# Shaping an antibody against a Veillonella protein

Our target was a DUF4911 domain-containing protein from Veillonella intestinalis, or possibly one domain of it. The site ran along a helix, through the following loop and into another helical stretch.

Here was the target: MDESYVYFKISPTHTNYVNRILEGYEYLGVMTTLQRAEGLCMVRSTFDTAPLVRQVLGSLDIELTFLEVDQIHDF

And here was our starting antibody Fv: VH: QVQLQESGPGLVKPSETLSLTCTVSGYSISKFGRWNWIRQPFGKGLEWMGYINSEGDTIFNPSLKNRVTISRDTSKNQFSLKLSSVTAADTAVYYCARSNNLNNLHYWGQGTTVTVSS VL: DIQMTQSPSSLSASVGDRVTITCRASQDISNFLNWYQQKPGKAPKLLIYYASNLESGVPSRFSGSGSGTDYTFTISSLQPEDIATYFCQQGYSYPLTFGGGTKLEIK

Here is the predicted structure of the unmutated complex.
């Protein structure tokens, strides 16, 4: 199975901006908002693309916190 | 050009509180960034103490057993470290540093030595 | 806490040599691995971030690679000014942790 999920938290006010950035790359995966009010987000990625997803997200000039899967309570 | 500079007393007595300030120039600390404190005992490795982010949220190293407080003063473009109940083991060079969401520490102050001695 | 095991702890090499330093994380850190150079009396300087990205202004003889738990830092042709202690640091989970360092000397 070649799935790798990237979980992160941002201010809900940045959700559209982040989604547009990821869409600009076309190959990184699709962003899903898991809990809208909390800014909890996920990108479904592959083993090979997940590092690029994290690098793109981690390079943004907005506060963004990467989460481990055990920090996500309900999906 | 972003610059960070530590300041504070170089000598602190045991059981007292160590207090340091990092003055940031060339960049507003209320803009994006993670504002970290790191220490290095003489001839030893680096220990991350914690950070405060641009939203005022903090994360501290649990090894410091709640002795650490990090705060900011956005009007002075400064962030500060308080370490309570110090002992000789807290003698080190203290650095402030900026990181982004990858936790890469890409801007560092020059460091300030704090000695804990009676 | 994620332990970073860095090896070797010290290294002596000749100018022009290829130098390799390794860091092993106690768990998968998903490429959240940074490399620093520290010269005596100075603050650390970031060289490599996110496993393999060269920081701006850093000479191209420095490189990083690896994934998962195993990461490698390489100097392709050692120069005299590369005398320093090198540290790895994981940025994956808190607390952030550093390797024990590798002291590099010139023969």

Residues were numbered sequentially along each chain. The heavy chain met the target's loop around E63, while the light chain covered the helix around R54. Keep in mind that every structure and binding change came from a model's assessment of the interface, not from measurement.

## 1. Light-chain N31D

We began with light-chain N31D, and the predicted effect was neutral. The asparagine in CDR-L1 only grazed target P51, and so did the aspartate, whose charge apparently had nothing to pair with. The starting design stayed.

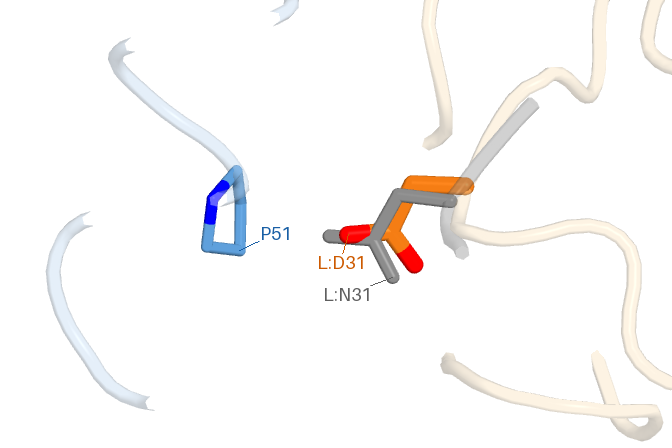
Light-chain N31D beside target P51, with the old side chain gray, the new one orange and the target blue. These views use one predicted model apiece and draw its polar contacts as dashes; the discussion ignores those that don't recur across predictions.

## 2. Light-chain F32W

Next door, light-chain F32W was strongly disfavored by the calculation. The phenylalanine had rested against target R54 and F66, but with tryptophan the model could not place the antibody reliably. Perhaps the larger ring did not fit.

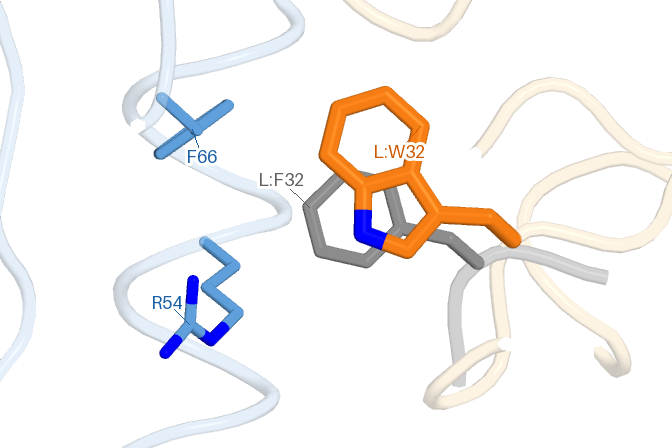
Light-chain F32W with target R54 and F66.

## 3. Heavy-chain N53T/N100R, light-chain F32W/Y92F

Combining heavy-chain N53T/N100R with light-chain F32W/Y92F was expected to reduce affinity sharply. Heavy-chain N53 had contacted target E63, and light-chain Y92 target E68, but no dependable complex emerged for comparison. F32W alone had done as much, so we learned little about its companions.

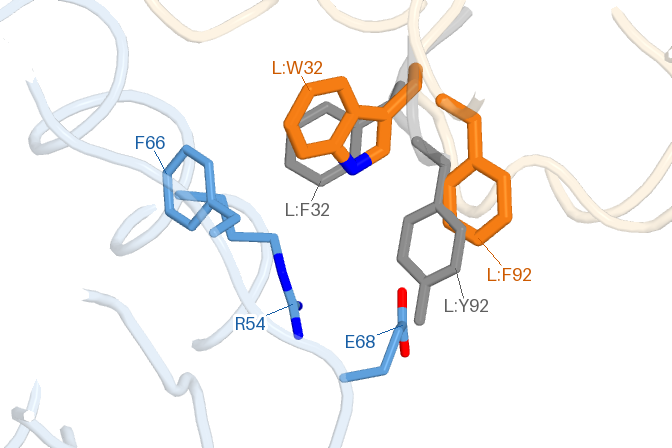
Light-chain F32W/Y92F with target R54, F66 and E68.

## 4. Heavy-chain R34H, light-chain S30L/Y50P/Y92F

For heavy-chain R34H with light-chain S30L/Y50P/Y92F, the predicted effect was negative. Histidine in CDR-H1 lost the arginine's salt bridge to target E63 and its hydrogen bond to the target L64 backbone. Proline in CDR-L2 gave up the tyrosine's hold on target P51, R54 and Q55. New hydrogen bonds to target E63 and R54 apparently did not compensate.

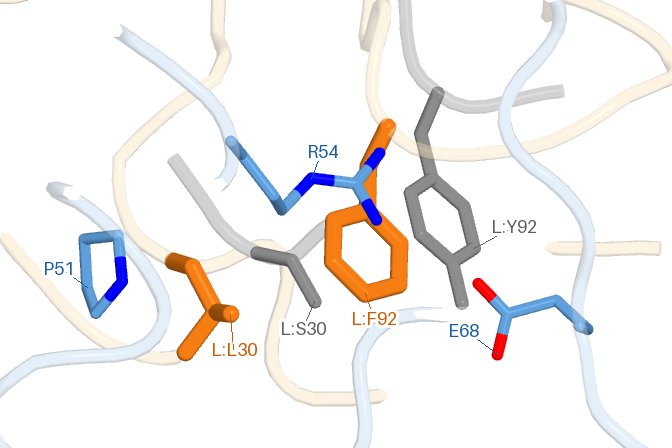
Light-chain S30L/Y92F with target P51, R54 and E68.

## 5. Light-chain S30F

Light-chain S30F was favored by the calculation and became the best design so far. The small CDR-L1 serine had hardly reached target R54, whereas phenylalanine lay against it. We tend to think of arginine as a charge, but it also offers a flat surface to a ring, which plausibly explained the gain.

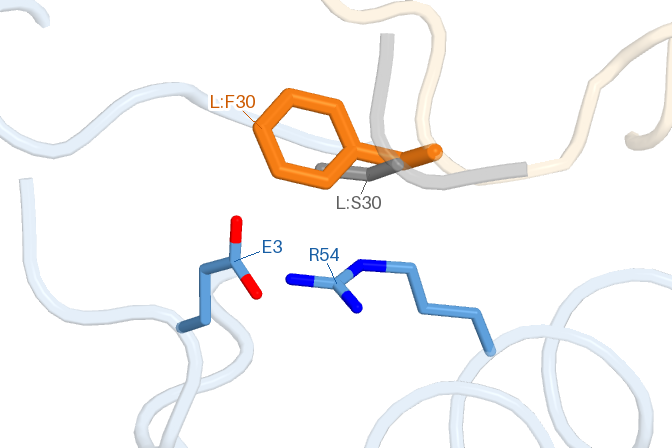
Light-chain S30F with target E3 and R54.

## 6. Light-chain N31M/Y50F

On that background, light-chain N31M/Y50F was expected to enhance affinity, and both mutations were carried forward. Methionine settled against target P51, which asparagine had merely brushed. Phenylalanine lost the tyrosine's hydrogen bond to that proline's backbone but still covered target P51, R54 and Q55. Nonpolar packing seemed to suit this patch, though neither mutation was tested alone.

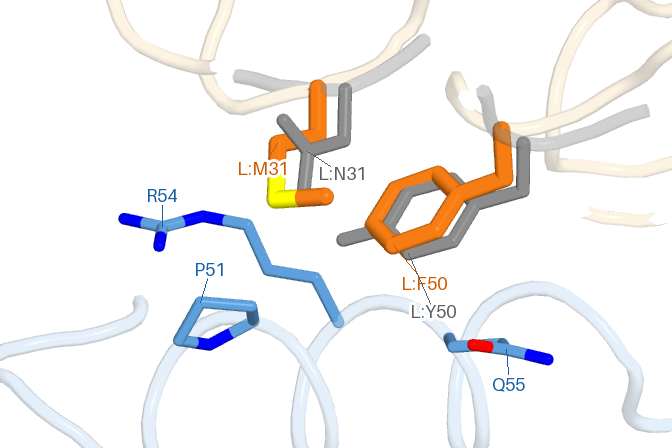
Light-chain N31M/Y50F with target P51, R54 and Q55.

## 7. Heavy-chain N100Q/N101M

Over in CDR-H3, heavy-chain N100Q/N101M had a strongly negative predicted effect. Heavy-chain N100 had only skimmed target G58, but its neighbor N101 had hydrogen-bonded to the backbone of target L60, I62 and L64. Methionine's side chain cannot replace an amide's bonds, which may be why the mutant found no convincing position.

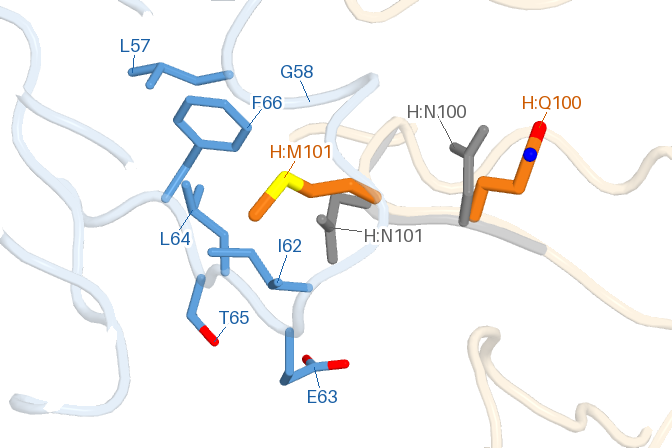
Heavy-chain N100Q/N101M laid onto the earlier design's pose, near target G58, I62 and L64.

## 8. Heavy-chain R34N/N100R, light-chain F30Y/F50Y

Heavy-chain R34N/N100R plus light-chain F30Y/F50Y was disfavored by the calculation. The incoming arginine formed a salt bridge with target D61 and bonded to the target S59 backbone, and both tyrosines preserved the ring packing. However, heavy-chain N34 lost the bonds to target E63 and L64, probably the heavier cost.

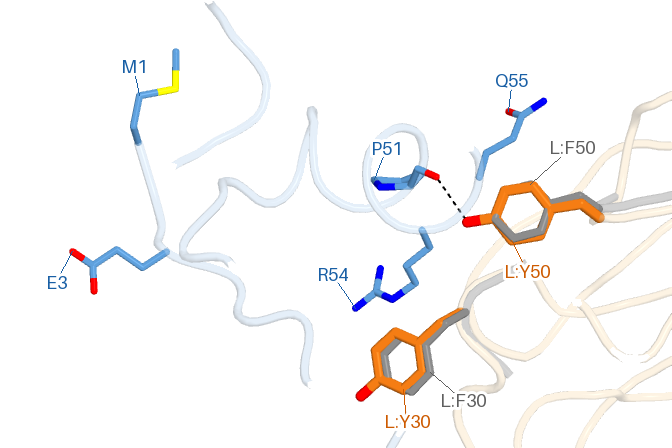
Light-chain F30Y/F50Y with target P51, R54 and Q55.

## 9. Heavy-chain R34H/N100Y

Then came heavy-chain R34H/N100Y, which was expected to reduce affinity greatly. It removed the arginine paired with target E63 and added a bulky ring near target G58. The modelled complex was too uncertain to tell us which mattered more.

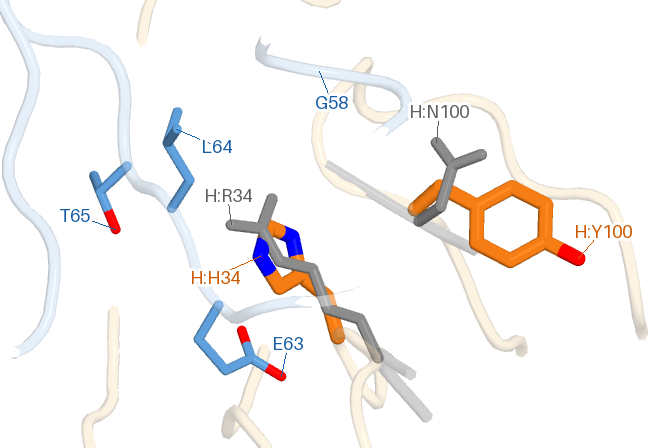
Heavy-chain R34H/N100Y with target G58, E63 and L64.

## 10. Light-chain F30S/F32Y

With light-chain F30S/F32Y, the predicted effect was large and negative. Yet both residues still touched target R54, and the tyrosine still met target F66. A hydrogen bond that the best design so far made between light-chain S93 and target E68 disappeared. Undoing S30F probably contributed, but the contacts did not explain so large a drop.

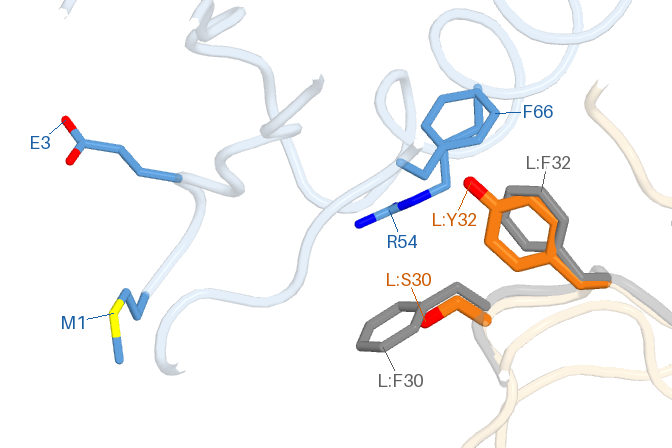
Light-chain F30S/F32Y with target R54 and F66.

## 11. Heavy-chain N53H/L102V, light-chain D28N/F32L

The mutant carrying heavy-chain N53H/L102V and light-chain D28N/F32L was heavily disfavored by the calculation. Heavy-chain L102 had lain over target G58, and light-chain F32 against target R54 and F66. Shrinking both may have loosened the fit, but there was no trustworthy structure to check.

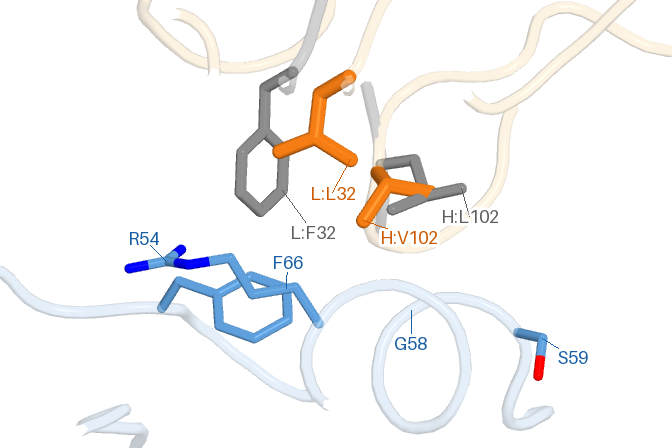
Heavy-chain L102V and light-chain F32L with target R54, G58 and F66.

## 12. Light-chain D28Q

Light-chain D28Q left predicted affinity essentially unchanged and was not kept. The aspartate had made no lasting contact, while glutamine hydrogen-bonded to target E3. Meanwhile light-chain S93 lost its bond to target E68, so the changes may have cancelled.

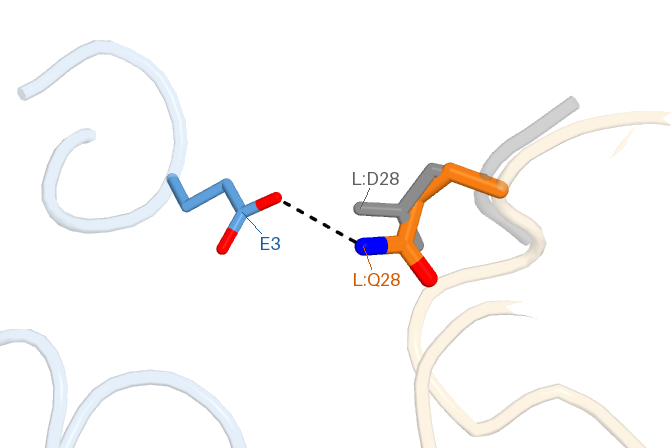
Light-chain D28Q with target E3.

## 13. Heavy-chain N101Y/L102V, light-chain F32L/F50Y

Heavy-chain N101Y/L102V together with light-chain F32L/F50Y was expected to reduce affinity severely. The asparagine that had gripped the target's loop backbone was gone, and the side chains facing target G58 and F66 were smaller. Any of these could have explained why the antibody's placement became uncertain.

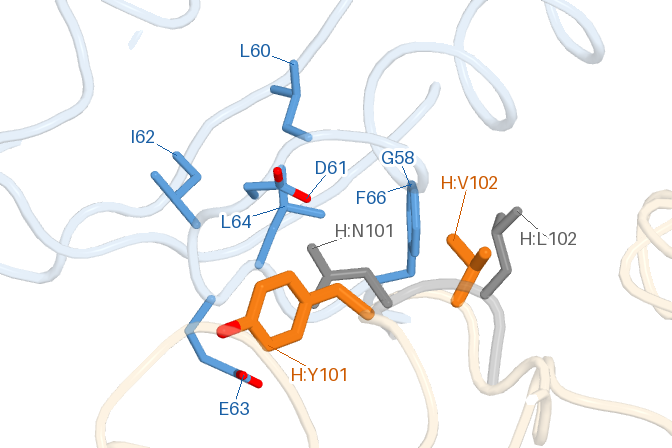
Heavy-chain N101Y/L102V laid onto the earlier design's pose, near target G58, L60, I62 and L64.

## 14. Heavy-chain D57T/N100R, light-chain F30S/F32Y

When heavy-chain D57T/N100R accompanied light-chain F30S/F32Y, the predicted effect was negative. Heavy-chain position 57 stayed out of steady contact, the arginine again engaged target S59 and D61, and the tyrosine hydrogen-bonded to target R54. Those bonds may have softened the penalty seen in mutant 10, but the ring at light-chain position 30 was still missing.

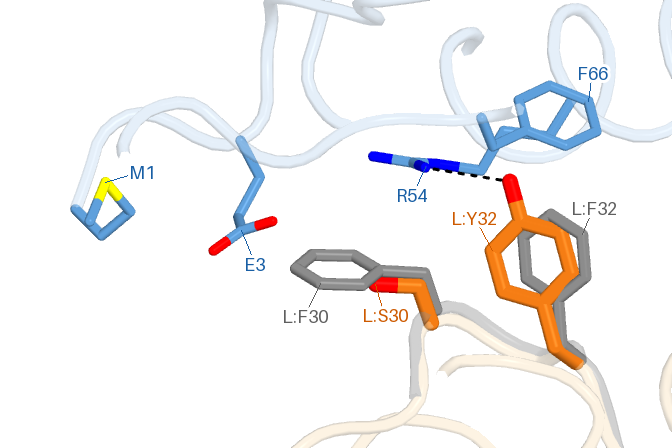
Light-chain F30S/F32Y with target E3, R54 and F66.

## 15. Heavy-chain L102N, light-chain F30S/F50Y/Y92L

Heavy-chain L102N with light-chain F30S/F50Y/Y92L was strongly disfavored by the calculation. It put a polar amide where leucine had covered target G58 and reversed two retained mutations facing the helix. Lost nonpolar packing was a reasonable guess, although the model gave no reliable arrangement to inspect.

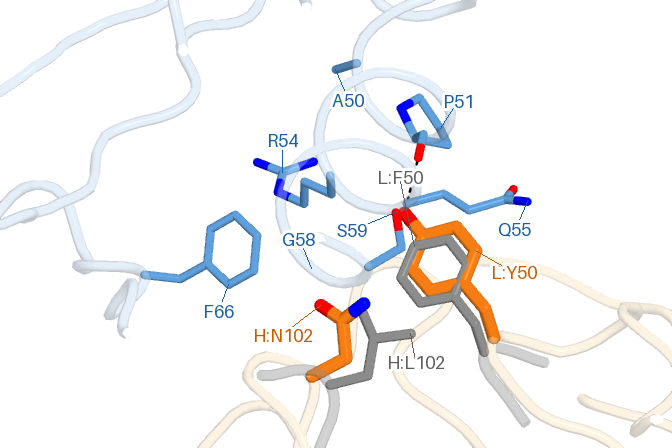
Light-chain F50Y and heavy-chain L102N with target P51, R54, Q55 and G58.

## 16. Heavy-chain N104Y/H106D, light-chain Y92V/S93R

For heavy-chain N104Y/H106D with light-chain Y92V/S93R, the predicted effect was positive, and all four were kept. In CDR-L3, arginine replaced the serine's hydrogen bond to target E68 with salt bridges to target E68 and D70. Valine gave up the tyrosine's contact with target E68, which light-chain F30 now reached. Neither heavy-chain position touched the target consistently, before or after. Charge pairing was the likeliest explanation, but no mutant isolated it.

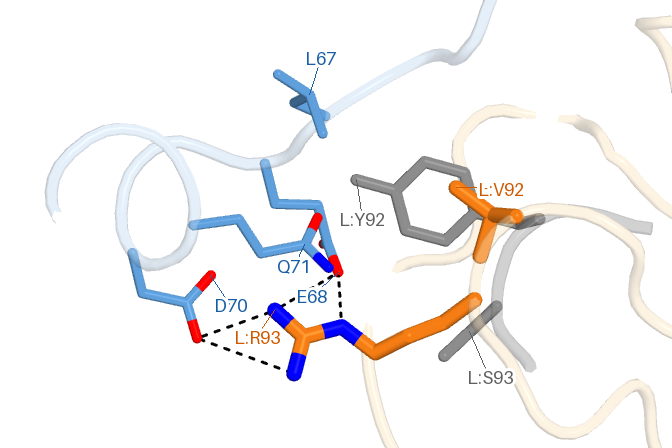
Light-chain Y92V/S93R with target E68 and D70.

## What the predictions favored

That last mutant was the best overall, with predicted binding far better than at the start. It carried heavy-chain N104Y/H106D and light-chain S30F/N31M/Y50F/Y92V/S93R.

Here was its sequence: VH: QVQLQESGPGLVKPSETLSLTCTVSGYSISKFGRWNWIRQPFGKGLEWMGYINSEGDTIFNPSLKNRVTISRDTSKNQFSLKLSSVTAADTAVYYCARSNNLNYLDYWGQGTTVTVSS VL: DIQMTQSPSSLSASVGDRVTITCRASQDIFMFLNWYQQKPGKAPKLLIYFASNLESGVPSRFSGSGSGTDYTFTISSLQPEDIATYFCQQGVRYPLTFGGGTKLEIK

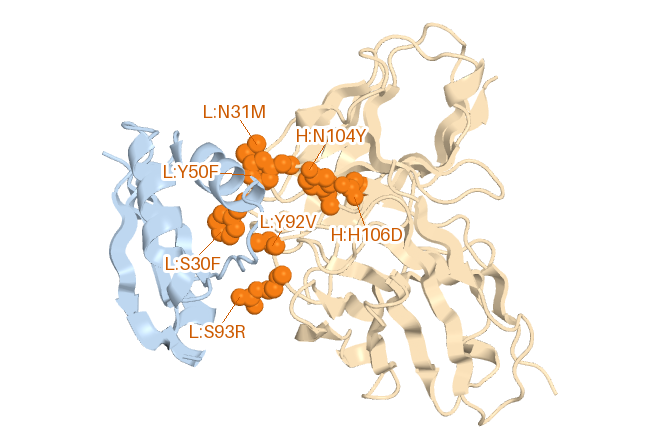
The final complex, with the target pale blue, the binder pale orange and the side chains that differ from the start as orange spheres.

So what did this target want? Along its loop, the predictions favored specific polar partners: heavy-chain R34 for target E63, and the amide of heavy-chain N101 for the backbone, with heavy-chain F32 packed alongside. Along its helix, they favored nonpolar cover: light-chain F30, F32 and F50 around target R54, light-chain M31 on target P51, and heavy-chain L102 over target G58. Near the acidic target residues E68 and D70, a positive side chain such as light-chain R93 appeared welcome.

The clearest thing to avoid was tryptophan at light-chain position 32. Every mutant that replaced that phenylalanine, or heavy-chain R34, N101 or L102, was disfavored, although most carried other changes too. Extra hydrogen bonds did not guarantee a gain. The predictions favored keeping those central residues and adding packing and complementary charge around them.